Student: A phenylalanine sits in the middle of this helical site on an aldolase from Sphingomonadaceae, ringed by a minibinder's side chains. Here are the two chains.

Target: MTGFQDRERAEAEQFAHDADTLFRIQARRNRLLGEWAAQRMKLSPAETEAYAKGVVQADFEEAGDEDVIRKLMGDIIAAGADTTEGEVRLMLEAKQVEARRQFLT

Starting binder: PPPLSPEERLVREIAEPRFRKFLAAVNGDDDDDDDDDDDDGDDDDYEYYLKRQYDRRMWRLFRRYRRRQ

Predicted complex (target, then binder):
Amino acid sequence: MTGFQDRERAEAEQFAHDADTLFRIQARRNRLLGEWAAQRMKLSPAETEAYAKGVVQADFEEAGDEDVIRKLMGDIIAAGADTTEGEVRLMLEAKQVEARRQFLT
Amino acid sequence: PPPLSPEERLVREIAEPRFRKFLAAVNGDDDDDDDDDDDDGDDDDYEYYLKRQYDRRMWRLFRRYRRRQ
């Protein structure tokens, strides 16, 4: 047994744990955001589920939140509802706090 | 596709069970996990895409983490 392999694996496991925690918090945030947006668009429960999963997928494609914000704004406006970039950013921050609270409690 | 480095292979191995839990959380923790030969296989494209992005993101974050250390 080499200490180098054990140490490298331990570092990777700690990193994967931390990264997975971040991914799950972001996924929860994105589901909450999608549910909020779906409510604004008056989607059915089944449509809301599909939409929220799409938001999770969109965030995974790019680092940062700009793709998610752009998607939410575009979809809400296309559905004929009102929103602004400022509102979407405020909601993203609120859902981030909520997701962290739900996941860590 | 180019072969994975030993370090990337290790990161993927460690991430595998975590992705399954992540996917369950994304799908709402449905634990009815029979084979579902009927229609549930139709989500394979979504799951396959998420798996690729999960692995890609995990690896890119890991490399960034290592550079900062």

Tutor: That is the target's F23, which forms a nonpolar patch with F15 and F60, bordered by charged residues. All the structures and binding outcomes we discuss come from computation, and none is a measurement.

Student: Mutations refer to the binder, and each variant is compared with the running best. What about I14A/R57N? I14, in helix 1, touches target R9, A12 and E13. R57, in helix 2, touches F23 and F60 and hydrogen-bonds to the backbone of D59.

Tutor: Predicted binding is about the same, so the start remains the running best. A14 loses R9, while N57 keeps F23 and bonds to the backbone of F60. Neither larger side chain seems essential.

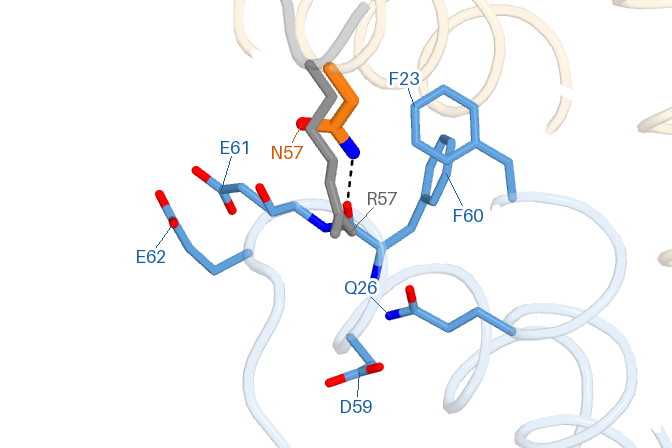
R57N with target F23, D59 and F60; close-ups show old side chains in gray, new ones in orange and target residues in blue. In every panel, a dashed line is a polar contact in that particular model; the description keeps to bonds found in a majority of the models.

Student: Binder E13, in helix 1, forms a salt bridge with target R9. What does E13A do?

Tutor: It is predicted to diminish binding sharply, and no reliable bound structure emerges. Alanine cannot pair with arginine, so that bridge probably helps anchor the helix.

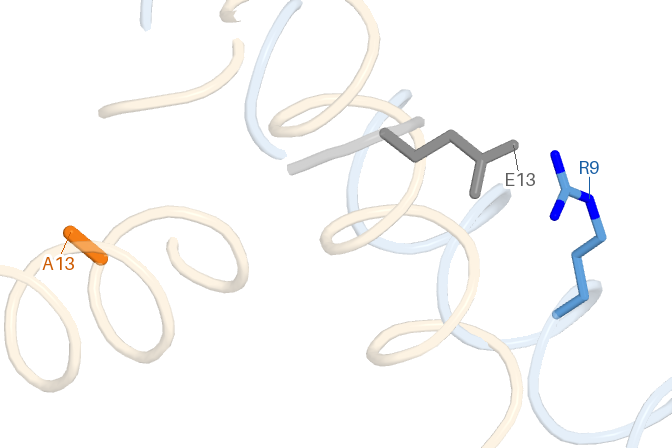
E13A beside target R9, overlaid on the earlier pose.

Student: And F22Y/Y46W/F62Y? F22, in helix 1, lies against target F23, R24, A27 and F60. In helix 2, Y46 touches K53 and Q57 and bonds to K53's backbone, while F62 touches A12 and F15.

Tutor: Predicted binding holds level, and nothing is kept. All three rings retain their neighbors, though W46 lacks the hydrogen bond. These positions appear to tolerate some aromatic exchanges.

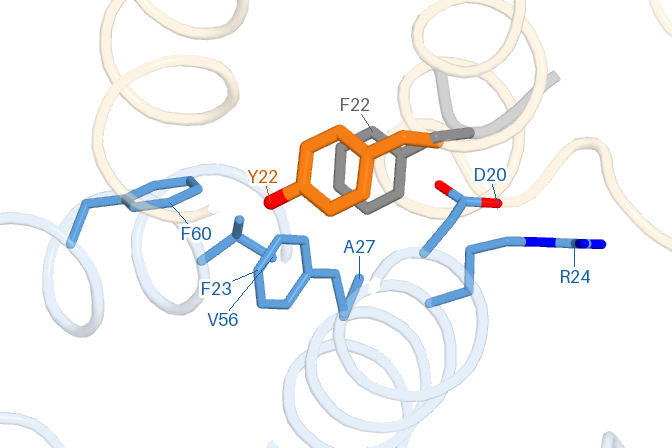
F22Y among target F23, R24, A27 and F60.

Student: What about I14A/Y46F/R57N, the earlier pair plus removal of the hydroxyl that Y46 offers target K53?

Tutor: This is predicted to boost binding and becomes the running best. F46 still rests on K53 and Q57, and N57 touches both F23 and F60. The pair alone was neutral, so Y46F makes the difference in this background. Perhaps a plain ring suits the nonpolar stems of K53 and Q57 better.

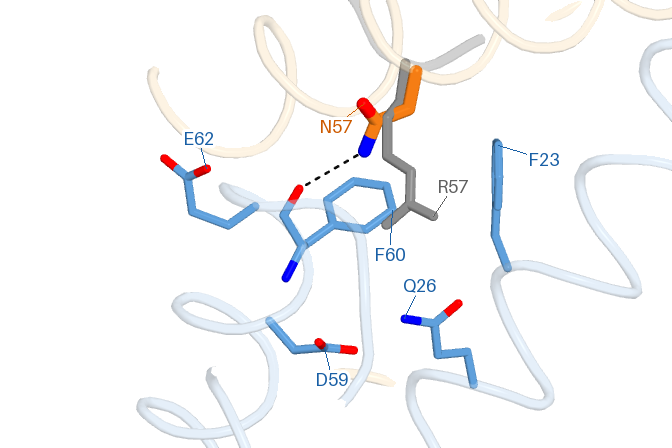
R57N with target F23, D59 and F60.

Student: M58F/L61K/R66K falls in helix 2. M58 touches target F15, A16, A19 and F23, L61 touches F15, A19 and F23, and R66 only grazes E11.

Tutor: The trio is predicted to diminish binding greatly, leaving the binder's placement uncertain. A rigid ring at 58 may crowd the patch, or lysine may bring it an unwelcome charge, but the effects cannot be separated.

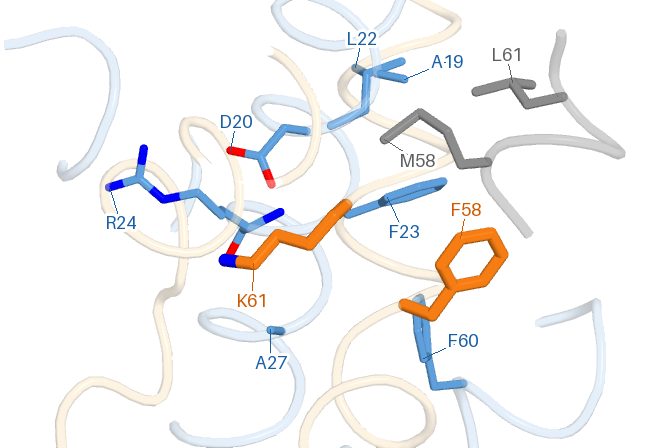
M58F and L61K near target A19 and F23, overlaid on the earlier pose.

Student: How does A25T/L50M fare? A25, in helix 1, touches target R24, and L50, in helix 2, touches F60.

Tutor: It is predicted to boost binding, so both mutations join the running best. T25 reaches A27 and R28, and M50 spans Q57 as well as F60. Either may help by covering more surface.

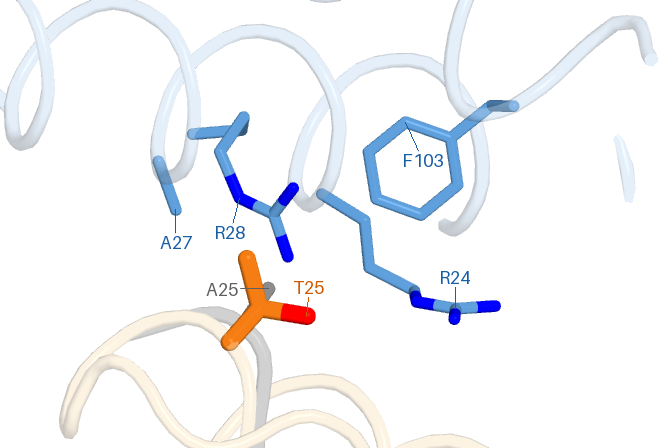
A25T with target R24, A27 and R28.

Student: Take N27Q/G28A/Q53N. N27, ending helix 1, hydrogen-bonds to target K53. G28, in the loop, brushes R31, and binder Q53, in helix 2, lies on F60.

Tutor: Together they are predicted to diminish binding severely, with no dependable pose. Changing the amides' lengths could spoil their reach, or the loop may need glycine's flexibility.

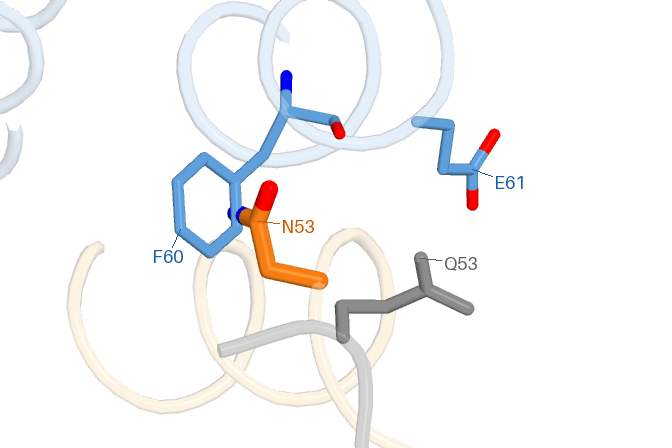
Q53N near target F60 and E61, overlaid on the earlier pose.

Student: G28E/Q53D puts acids at two of those positions, by target R31 and F60. What follows?

Tutor: It too is predicted to diminish binding steeply, and the pose is unresolved. Aspartate near target E61 could be repelled. Still, both variants remove the glycine and shorten residue 53, so either shared change could be responsible.

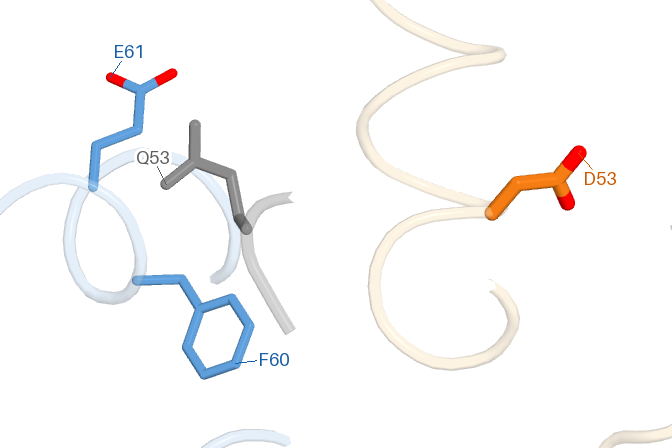
Q53D near target F60 and E61, overlaid on the earlier pose.

Student: What about R66A alone, late in helix 2, where the arginine skims target E11?

Tutor: Predicted binding hardly moves, and R66 stays. Alanine makes no lasting contact, which suggests this edge position contributes little.

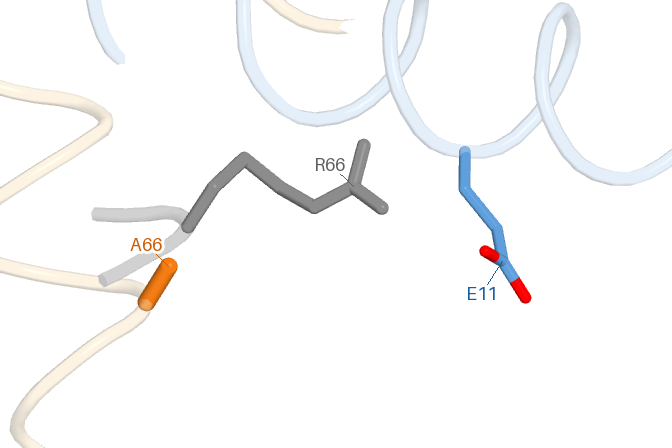
R66A beside target E11.

Student: And E7L/M50K/Y65I? E7, in helix 1, sits near the like charge of target E8. M50 covers Q57 and F60, and Y65, in helix 2, rests on F15.

Tutor: The variant is predicted to diminish binding heavily and has no trustworthy pose. Any relief of repulsion at 7 may be outweighed by a charge against F60 or the loss of a ring against F15.

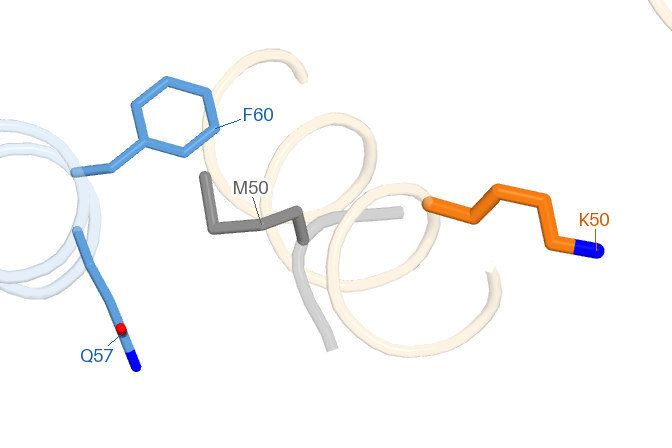
M50K near target Q57 and F60, overlaid on the earlier pose.

Student: F22 now nestles against target F23, R24 and F60. What does F22L do?

Tutor: That single mutation is predicted to diminish binding drastically, with no settled placement. Leucine is nonpolar too, but tyrosine was tolerated earlier, so the position probably needs a broad, flat ring.

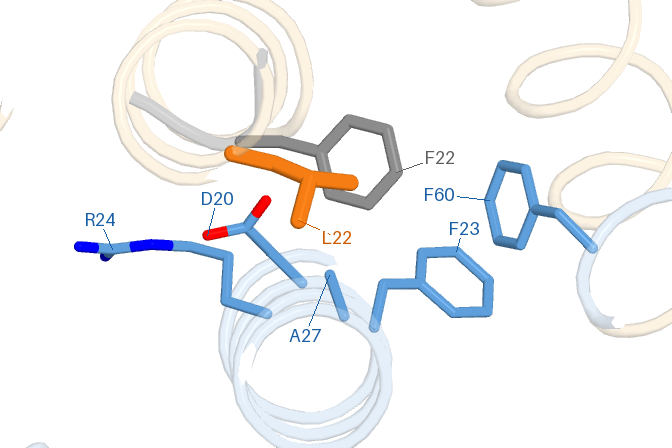
F22L among target F23, R24 and F60, overlaid on the earlier pose.

Student: L10F/R18M alters helix 1, where L10 touches target R9 and R18 lies along H17 and D20.

Tutor: Predicted binding is essentially unchanged, so neither is adopted. F10 adds E8 and M18 adds A16, a reminder that extra contact need not bring a gain.

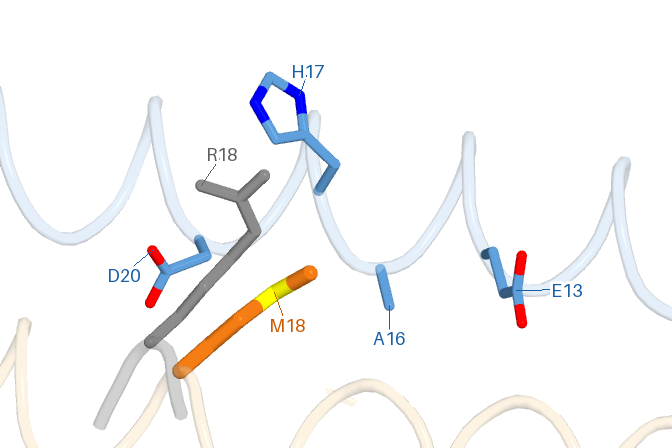
R18M with target A16, H17 and D20.

Student: What of V11E/R18Y? V11, also in helix 1, is just within reach of target A12, and R18 again starts against H17 and D20.

Tutor: The prediction is level again, and the running best stands. E11 grazes target F15, and Y18 lies on A16, H17 and D20. Position 18 seems to accept various large side chains, charged or not.

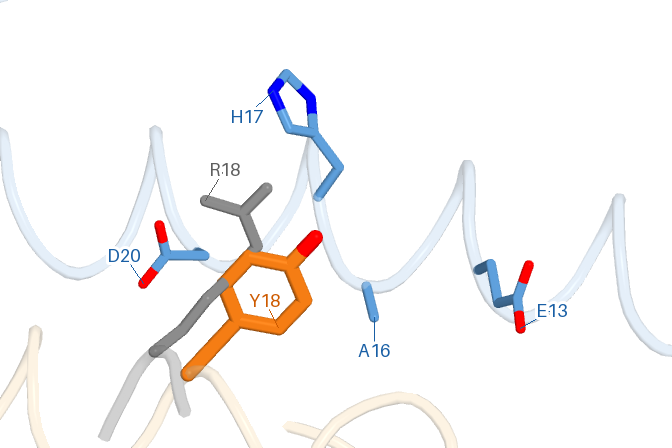
R18Y with target A16, H17 and D20.

Student: Consider F22H/F46Y, replacing the ring against target F23, R24 and F60 and the ring against K53 and Q57.

Tutor: The pair is predicted to diminish binding strongly, and no convincing complex forms. Y46 undoes an earlier gain but was compatible with the starting pose. I therefore suspect the smaller, more polar histidine, though it is not isolated.

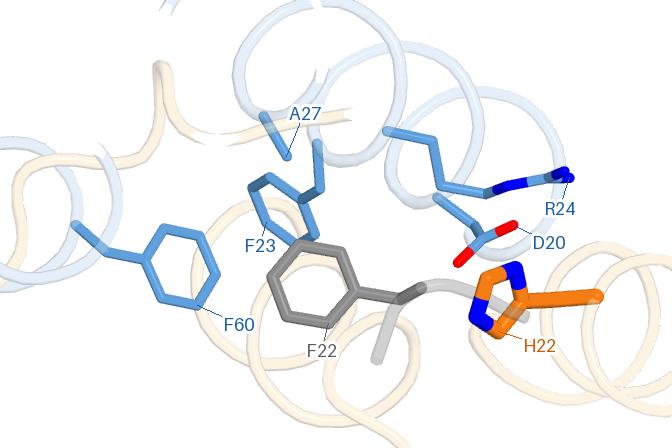
F22H among target F23, R24 and F60, overlaid on the earlier pose.

Student: L61A trims the leucine touching target F15, A19 and F23. What happens?

Tutor: It is predicted to boost binding and enters the running best. A61 touches only F15, binder V11 gains F15, and M58 loses A16. Those contacts do not explain the gain, though less bulk might let the helices settle better.

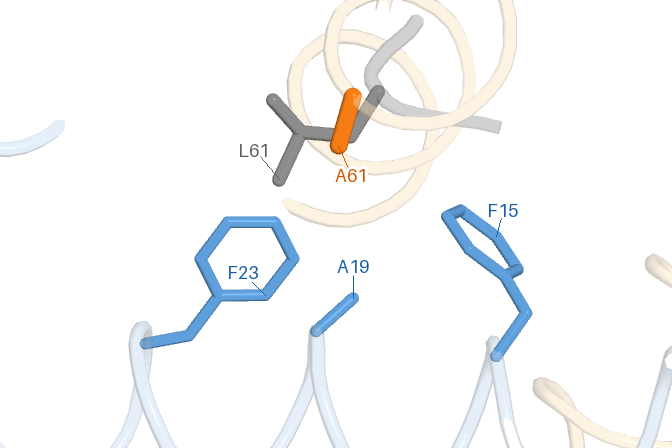
L61A with target F15, A19 and F23.

Student: And M50L/M58Q? M50 lies on target Q57 and F60, and M58 on F15, A19 and F23.

Tutor: This combination is predicted to diminish binding considerably. L50 keeps only F60, and Q58 only F23. A polar amide probably suits that nonpolar patch poorly, although returning to leucine at 50 may also cost something.

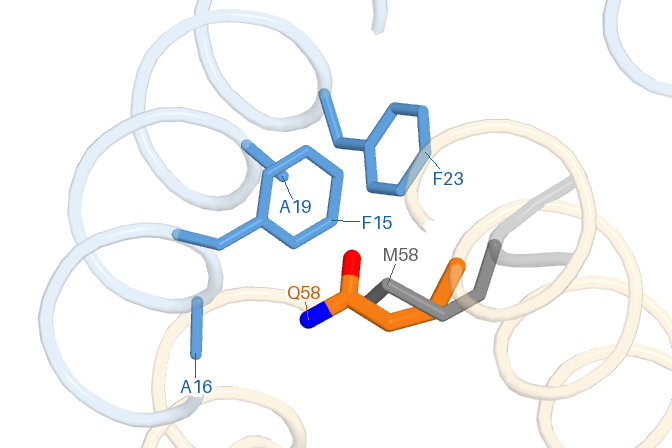
M58Q with target F15, A16, A19 and F23.

Student: How about K21H/F62Y? K21, in helix 1, leans on target R24, and F62 on F15.

Tutor: These are predicted to boost binding, and both go into the running best. H21 stays against R24 and adds a hydrogen bond involving the backbone, while Y62 keeps F15. Removing a positive charge beside arginine may help, but neither mutation appears alone.

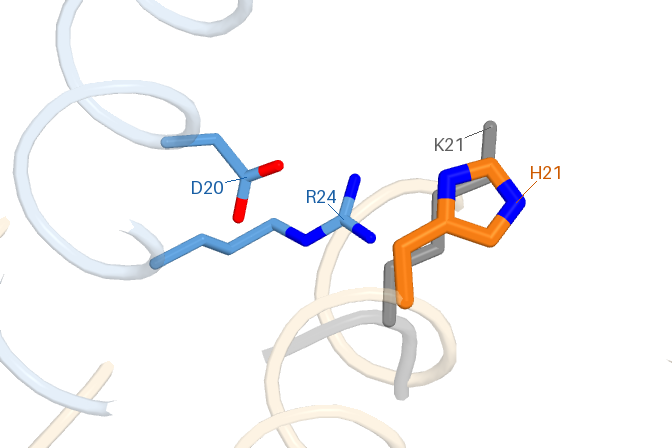
K21H with target D20 and R24.

Student: What about F46Q/M58Y? F46 rests on target K53 and Q57, while M58 now reaches F15, A16, A19, D20 and F23.

Tutor: They are predicted to diminish binding by a wide margin, leaving the pose in doubt. Glutamine gives up the ring at 46, and tyrosine may fit poorly where flexible methionine lay. Either could be the cause.

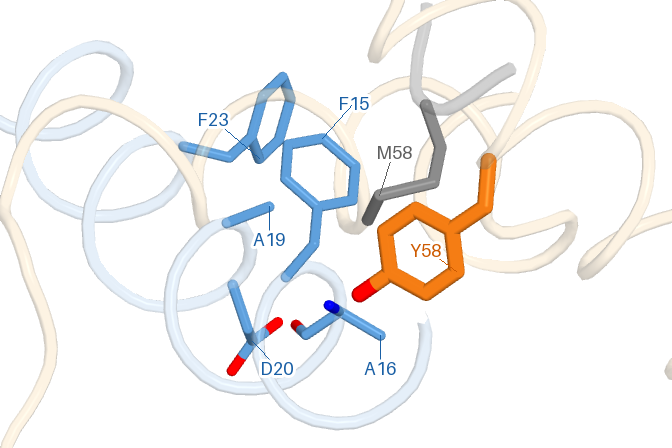
M58Y near target F15, A19 and F23, overlaid on the earlier pose.

Student: Which design is best overall?

Tutor: The one carrying I14A/K21H/A25T/Y46F/L50M/R57N/L61A/F62Y. It is predicted to bind far better than the start, with a confidently modelled interface.

Final binder: PPPLSPEERLVREAAEPRFRHFLATVNGDDDDDDDDDDDDGDDDDFEYYMKRQYDRNMWRAYRRYRRRQ

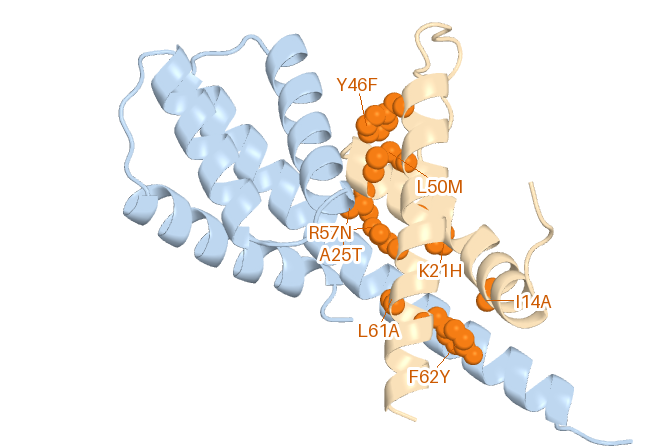
The final complex, with the target in pale blue, the binder in pale orange and side chains that differ from the start as orange spheres.

Student: So what does this target want from a binder?

Tutor: The predictions favor nonpolar cover over target F15, F23 and F60: a six-membered aromatic ring at binder 22, methionines at 50 and 58, and a small alanine at 61. Y54 and N57 also meet F23 and F60 while hydrogen-bonding to the target, and tyrosines at 62 and 65 rest on F15. Around that core, they favor binder E13 paired with target R9, F46 along K53 and Q57, and H21 and T25 by R24. Positions 18 and 66 look permissive.

The clearest things to avoid are alanine at 13 and leucine at 22. Replacing M58, putting lysine at 50 or 61, and changing G28 and Q53 together also look unfavorable, though that evidence comes only from combined mutations.